Substitutions in a nanobody against a Streptomyces SH3 domain-containing protein

The target is an SH3 domain-containing protein from Streptomyces: MKFTKRISAVAATTALLAGLGGTVGATSASAAGPCDRPSVTNNSSAYGYFLGDYHLKTAPAAECGNVASVKKGAKFYVWCAVENYYGHVWVYGRLDGTNTKGWESGDNVSYESGSLKHC

The starting nanobody, numbered sequentially along its chain, is: EVQLLESGGGEVQPGGSLRLSCAASGFFIILFPMSWYRQAPGKQREWVSTINFNEKTEYAESVKGRFTISRDNAKNTLYLQMSSLRAEDTAVYYCAKTKGGRYDSAGGVDSWGQGTLVTVKP

Here is the predicted structure of the unmutated complex.
Amino acid sequence: MKFTKRISAVAATTALLAGLGGTVGATSASAAGPCDRPSVTNNSSAYGYFLGDYHLKTAPAAECGNVASVKKGAKFYVWCAVENYYGHVWVYGRLDGTNTKGWESGDNVSYESGSLKHC
Amino acid sequence: EVQLLESGGGEVQPGGSLRLSCAASGFFIILFPMSWYRQAPGKQREWVSTINFNEKTEYAESVKGRFTISRDNAKNTLYLQMSSLRAEDTAVYYCAKTKGGRYDSAGGVDSWGQGTLVTVKP
């Protein structure tokens, strides 16, 4: 599913924690925002194929910058996974045949054998 | 394609133990909340247990303390260790993949396995 990146800035009860620098209350989490970039490690030889036409992102959320366009059926080597700012699972990996690396929603890839770990 | 294949069911005496397995393919189980459900003859399918991305586990009250959900992300396999089995635990047990995106498992079941039968003899 995942109709699209309708994941706009969500104004939850913790809207102050959207990673915007407007609040002091974000304490140690003030560095955390939807486009804050987690550390990554290539922890696996896992791979999958994109289920549609998407963009690889610079960080694990749809609102973040684009690295590349990807086509349905393109092969993606999946390195590790995180839970993003919104509680959604995203993966980091590399496009087959390129050095292009980026983030994609976990829902947007059909996965094959191999193991995948937390980043 | 997503596939879930349960095994490990069988006949057991009251008070006995069984471990159910669910081999997953087409997705990595680490990425989604994974659950066990069960359906006794003539009853509706009921939730048993869930494990989420952060390894947090939850259990139905009827099995709490007797069943343990776990998974091996390297083998892409979900487990249910059942102990202190009772006649009322007799059911077909189903492995379930829930929809991603939320770790509270509120997204509902996306895919079901075929089930494995557990029979606890009276």

All structures and binding effects here come from computation, not measurement.

1. The first mutant changes binder leucine 31 to isoleucine and phenylalanine 53 to histidine. In the starting design, our first reference, Leu31 in CDR1 touches target Val89, Val91 and Leu116, while Phe53 in CDR2 lies against Ala81, Val82, Glu83, Val89 and His118. This mutant is predicted to lose much of its affinity. No reliable pose emerges to show which substitution is responsible, and neither is kept.

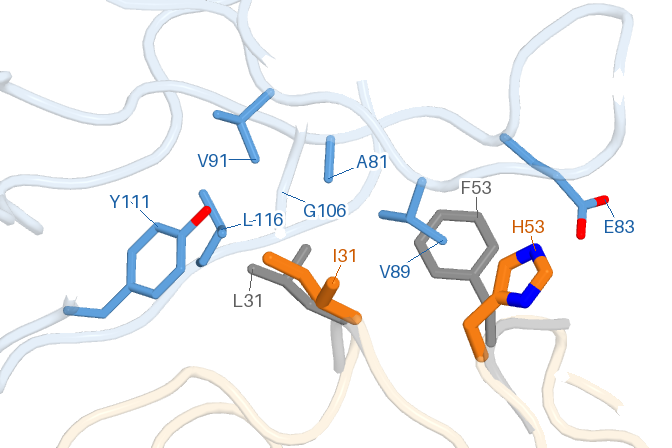
Leucine 31 to isoleucine and phenylalanine 53 to histidine on the reference pose, with old side chains gray, new ones orange, and target residues including Glu83, Val89 and Leu116 blue. Each close-up shows one of several predicted models, with close polar atoms joined by dashes; some don't hold up in repeat predictions, and the text doesn't count them.

2. Binder leucine 31 to valine shortens the side chain that meets target Val89, Val91 and Leu116. The predicted effect is much stronger binding. The pose shifts, and Val31 rests against target Val89 and Gly106, perhaps because a smaller hydrophobic group lets the loop settle better. This mutant becomes the reference.

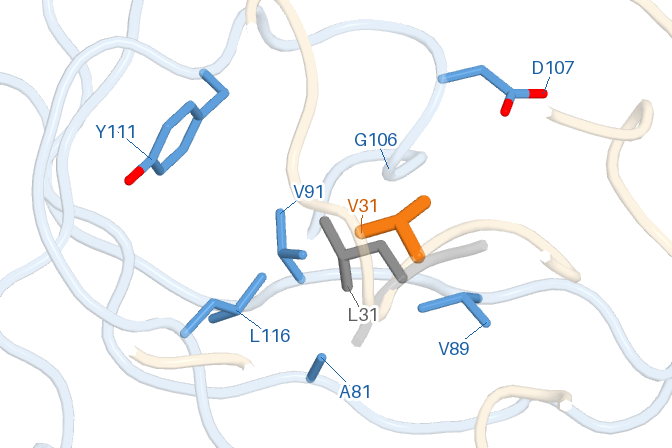
Leucine 31 to valine, with target Val89, Val91, Gly106 and Leu116.

3. Next come glycine 26 to serine and phenylalanine 32 to tyrosine, both in CDR1. Gly26 grazes target Ser110 and Tyr111, and Phe32 leans on Asp107. The result is modelled as a tighter binder than the reference. In a shifted pose, Ser26 makes a backbone-to-backbone hydrogen bond with target Tyr111, and Tyr32 hydrogen-bonds to Asp107. A hydroxyl plausibly suits that carboxylate better than a bare ring does, though either substitution could be responsible. Both join Val31 in the new reference.

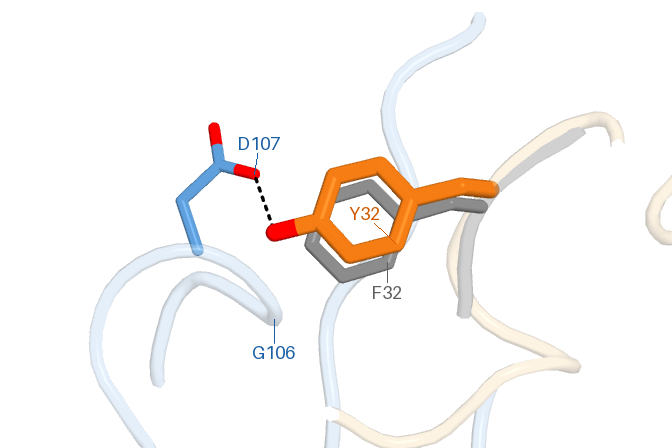
Phenylalanine 32 to tyrosine, with target Gly106 and Asp107.

4. Binder phenylalanine 53 to leucine removes the ring that covers target Ala81 through Glu83, Val89 and His118. With this substitution, the predicted hold on the target loosens greatly, and the reference stands. No dependable pose is found. Leucine is hydrophobic too, so this patch probably needs the ring's size or flatness.

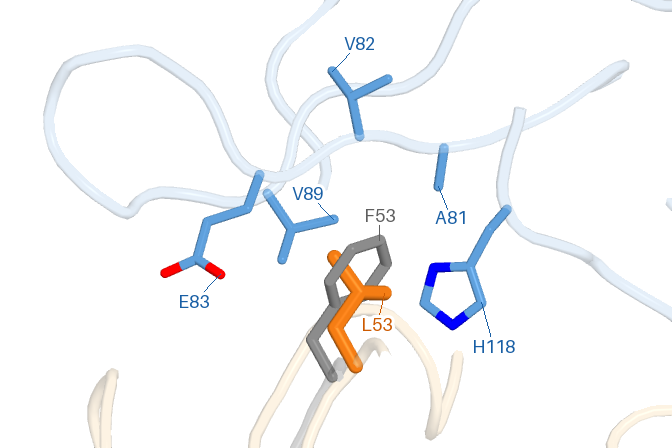
Phenylalanine 53 to leucine, with target Ala81, Val82, Glu83, Val89 and His118.

5. Phenylalanine 27 to tyrosine in CDR1 is paired with glutamate 55 to glycine in CDR2. Phe27 only brushes target Tyr111, and Glu55 lies against His118. The computed call is greatly weakened binding, so both are dropped. The mutant has no convincing pose. Glycine may make CDR2 too flexible, but the added hydroxyl cannot be ruled out.

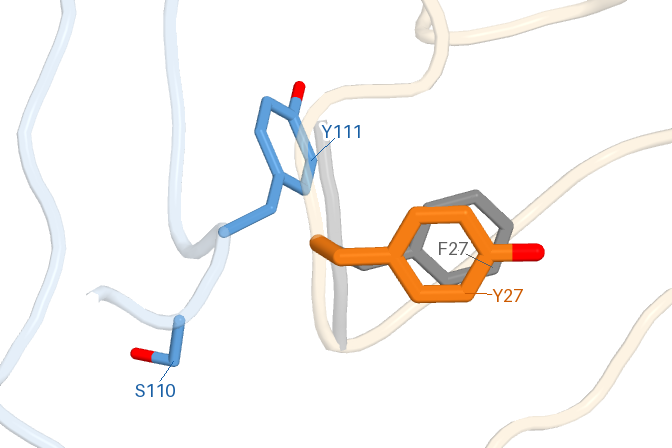
Phenylalanine 27 to tyrosine on the reference pose, with target Ser110 and Tyr111.

6. This mutant changes binder phenylalanine 27 to leucine and phenylalanine 28 to isoleucine. Phe27 hardly reaches target Tyr111, whereas Phe28 sits among Ala46, Val78, Ser110, Tyr111 and Leu116. The mutant is expected to lose a great deal of affinity and is set aside. It cannot be placed with confidence. Losing the well-surrounded Phe28 ring seems the likelier cause, though that substitution is not isolated.

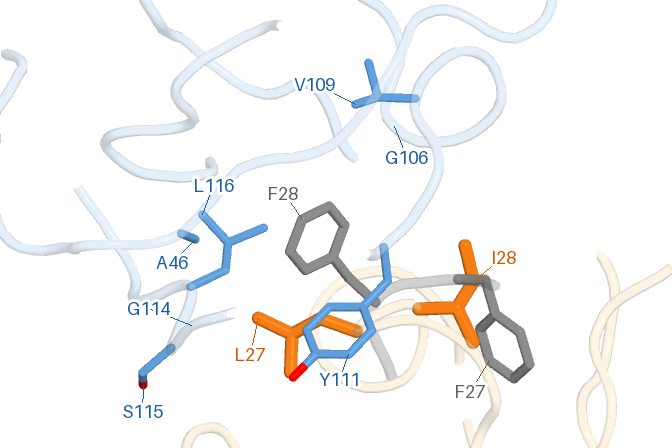
Phenylalanine 27 to leucine and phenylalanine 28 to isoleucine on the reference pose, with target Ala46, Tyr111 and Leu116.

7. Binder phenylalanine 28 to isoleucine now comes with glutamate 55 to aspartate, altering the ring beside target Tyr111 and Leu116 and the acid beside His118. Binding is predicted to become much weaker, and the reference stays. Again the pose is uncertain. Suspicion falls on the shared Ile28, although the shorter acid could also contribute.

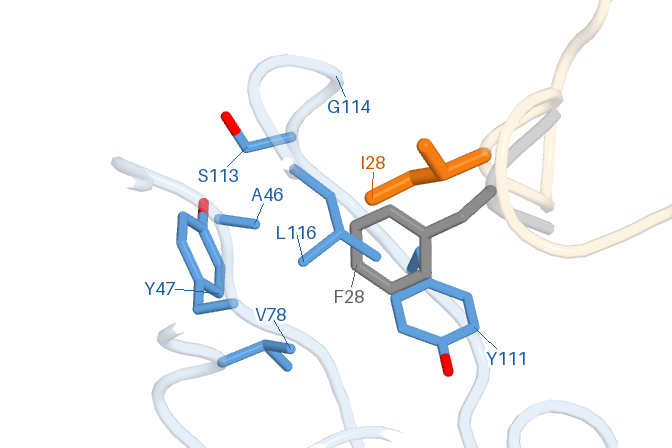
Phenylalanine 28 to isoleucine, with target Ala46, Val78, Tyr111 and Leu116.

8. Here the binder substitutions are serine 26 to glycine and, in CDR2, asparagine 54 to leucine. Ser26 hydrogen-bonds to the backbone of target Tyr111, and Asn54 to Glu83. The resulting nanobody is predicted to bind more loosely than the reference and is not kept. Both hydrogen bonds give way to glancing contacts, and either loss might matter.

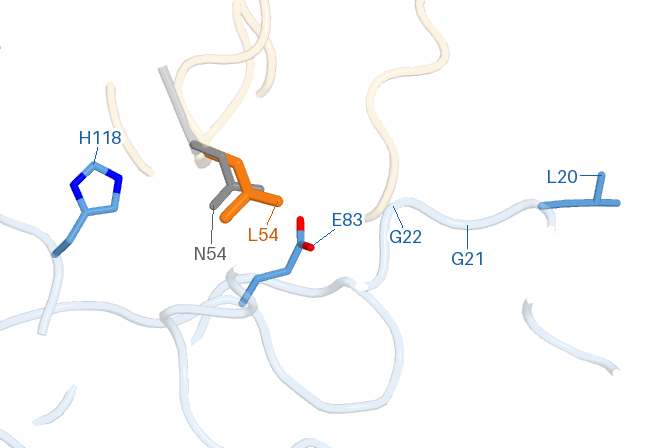
Asparagine 54 to leucine, with target Glu83, His118 and Leu20 through Gly22.

9. Binder valine 31 to alanine accompanies asparagine 54 to leucine. Val31 touches target Val89 and Gly106, while Asn54 bonds to Glu83. With this pair, the modelled grip loosens sharply, so neither is adopted. The pose shifts, Ala31 retains only target Val89, and Leu54 finds no stable partner. Alanine may be too small to fill the space valine occupies.

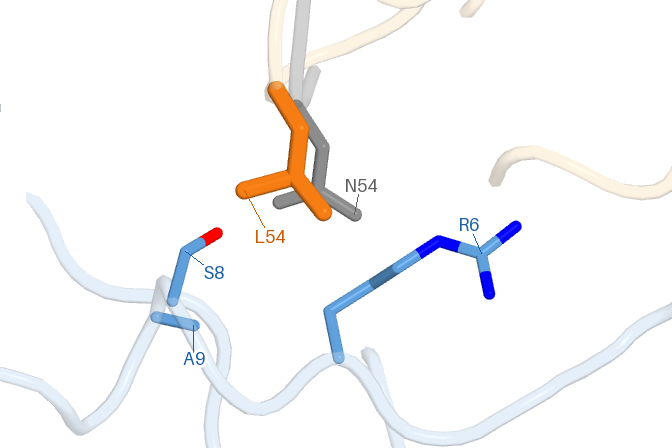
Asparagine 54 to leucine, with the reference laid onto the new pose, and target Arg6, Ser8 and Ala9.

10. Binder phenylalanine 53 to aspartate and asparagine 54 to leucine replace the ring on the target's Val89 patch and the amide bonded to Glu83. The prediction is far weaker binding than the reference, which is retained. No trustworthy pose results. Aspartate would plausibly sacrifice hydrophobic packing while bringing a like charge near target Glu83.

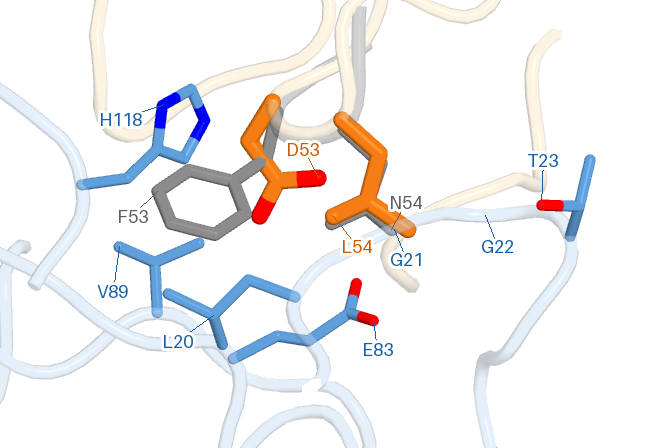
Phenylalanine 53 to aspartate and asparagine 54 to leucine on the reference pose, with target Glu83, Val89 and His118.

11. Isoleucine 30 to leucine in CDR1 is combined with phenylalanine 53 to histidine. Ile30 lies along target Leu116, Lys117 and His118, next to the patch under Phe53. This mutant is predicted to lose affinity heavily and is discarded. Leu30 keeps the same partners. His53 gains a hydrogen bond to target Glu83 but leaves Ala81 and Val82, while binder Asn54 and Glu55 lose their contacts. The smaller, more polar ring may fill the patch poorly.

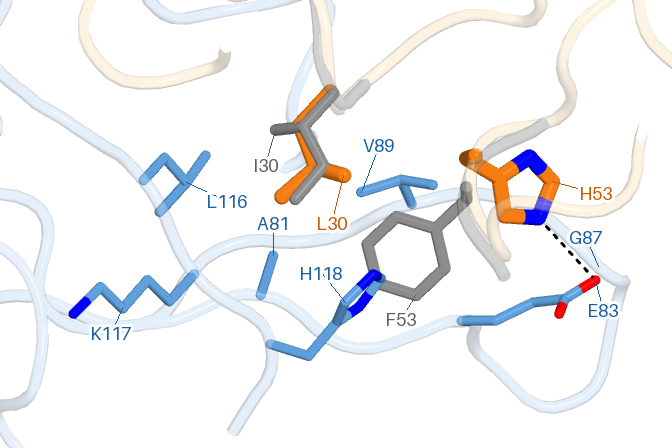
Isoleucine 30 to leucine and phenylalanine 53 to histidine, with target Glu83, Val89 and Leu116 through His118.

12. Binder phenylalanine 27 to leucine and phenylalanine 53 to tyrosine alter a ring that skims target Tyr111 and the ring seated by Val89 and His118. The expected effect is much weaker binding, leaving the reference in place. There is no clear pose. The patch may lack room for a hydroxyl, but Leu27 could also be at fault.

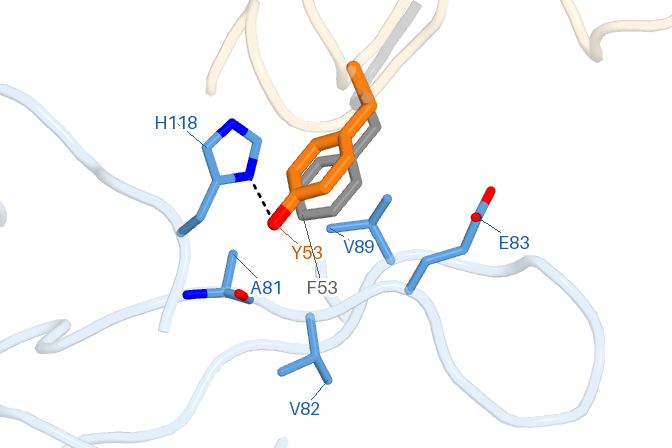
Phenylalanine 53 to tyrosine, with target Ala81, Val82, Glu83, Val89 and His118.

13. Binder asparagine 54 to proline removes the amide that bonds to target Glu83. The result is computed to bind about as tightly as the reference, which stays. Pro54 meets target His118, and framework Asn73 hydrogen-bonds to the backbone of target Leu116. Meanwhile, His118 loses its contacts with binder Ile30 and Glu55 and its hydrogen bond to the Phe53 backbone. Gains may offset losses, and the Glu83 bond appears dispensable.

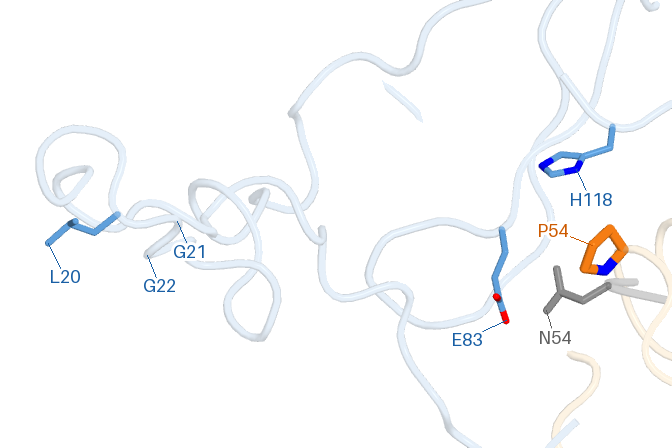
Asparagine 54 to proline, with target Glu83, His118 and Leu20 through Gly22.

14. Binder tyrosine 32 to alanine removes the ring and hydroxyl that reach target Asp107. With alanine, the predicted hold loosens, so tyrosine remains. Ala32 makes no lasting contact, the pose shifts, and binder Phe28 and Glu55 part from target Ser110 and His118, respectively. Tyrosine probably helps position the nanobody, though this mutant cannot separate the ring's role from the hydroxyl's.

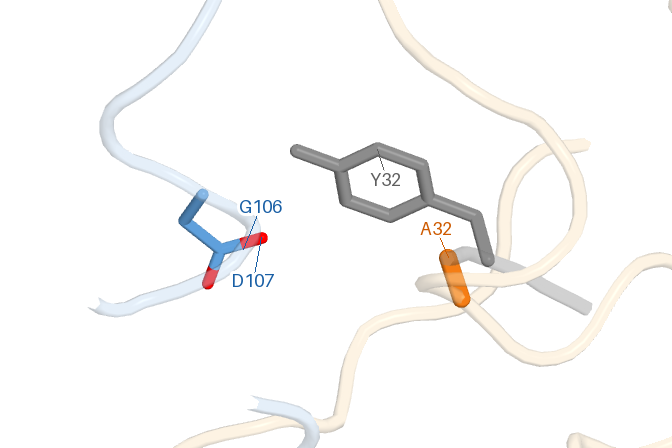
Tyrosine 32 to alanine, with target Gly106 and Asp107.

15. Binder phenylalanine 28 to isoleucine joins asparagine 54 to leucine. Phe28 nestles by target Ala46, Tyr111 and Leu116, and Asn54 bonds to Glu83. The computed call is weakened binding, and neither substitution is kept. The nanobody docks differently, with Ile28 on target Leu51 and Tyr111, and Leu54 on Lys117 and His118. These contacts apparently fail to compensate for those lost.

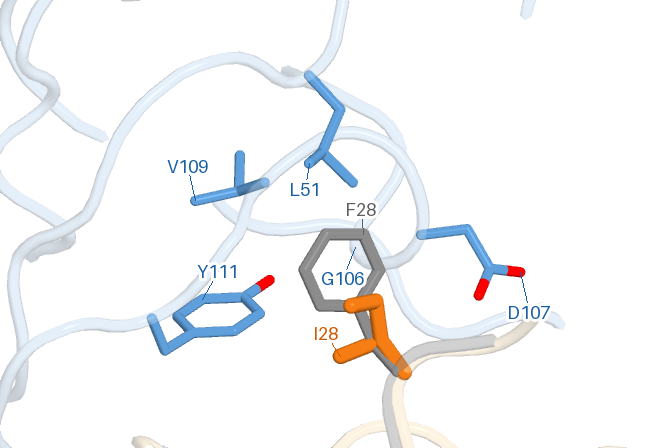
Phenylalanine 28 to isoleucine, with the reference laid onto the new pose, and target Leu51, Val109 and Tyr111.

The best design is mutant 3, carrying glycine 26 to serine, leucine 31 to valine and phenylalanine 32 to tyrosine. It is predicted to bind far better than the start, with moderate confidence in its modelled interface. Its sequence is: EVQLLESGGGEVQPGGSLRLSCAASSFFIIVYPMSWYRQAPGKQREWVSTINFNEKTEYAESVKGRFTISRDNAKNTLYLQMSSLRAEDTAVYYCAKTKGGRYDSAGGVDSWGQGTLVTVKP

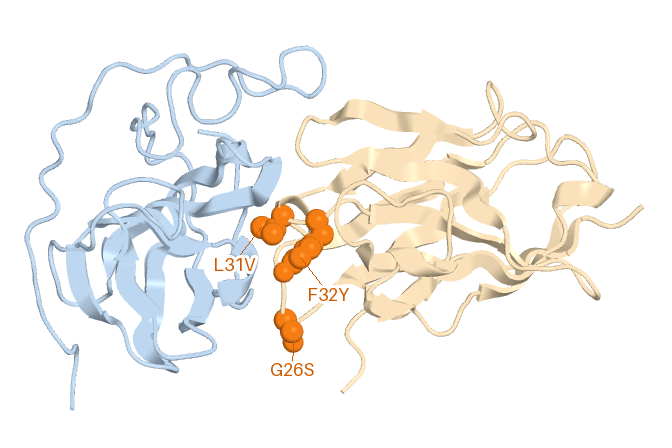
The whole final complex, with the target pale blue, the binder pale orange and side chains that differ from the start as orange spheres.

The predictions favor a binder that presents closely fitting hydrophobic side chains from CDR1 and CDR2. The clearest preferences are phenylalanine at 53, against target Ala81 through Glu83, Val89 and His118, and valine at 31, against Val89 and Gly106. Binder Phe28 and Ile30 extend this surface across target Tyr111 and Leu116 through His118, although neither is tested alone. Among polar contacts, the predictions favor tyrosine at 32, bonded to target Asp107, and less certainly serine at 26, bonded to the Tyr111 backbone. Position 54 accepts asparagine or proline.

The predictions argue against leucine at 31 or 53 and alanine at 32. Other replacements of Phe53, isoleucine at 28, leucine at 54 and changes at 27 or 55 also fare poorly, though these are seen only in paired substitutions. Side-chain shape seems to matter as much as hydrophobicity on this target, so even conservative substitutions deserve caution.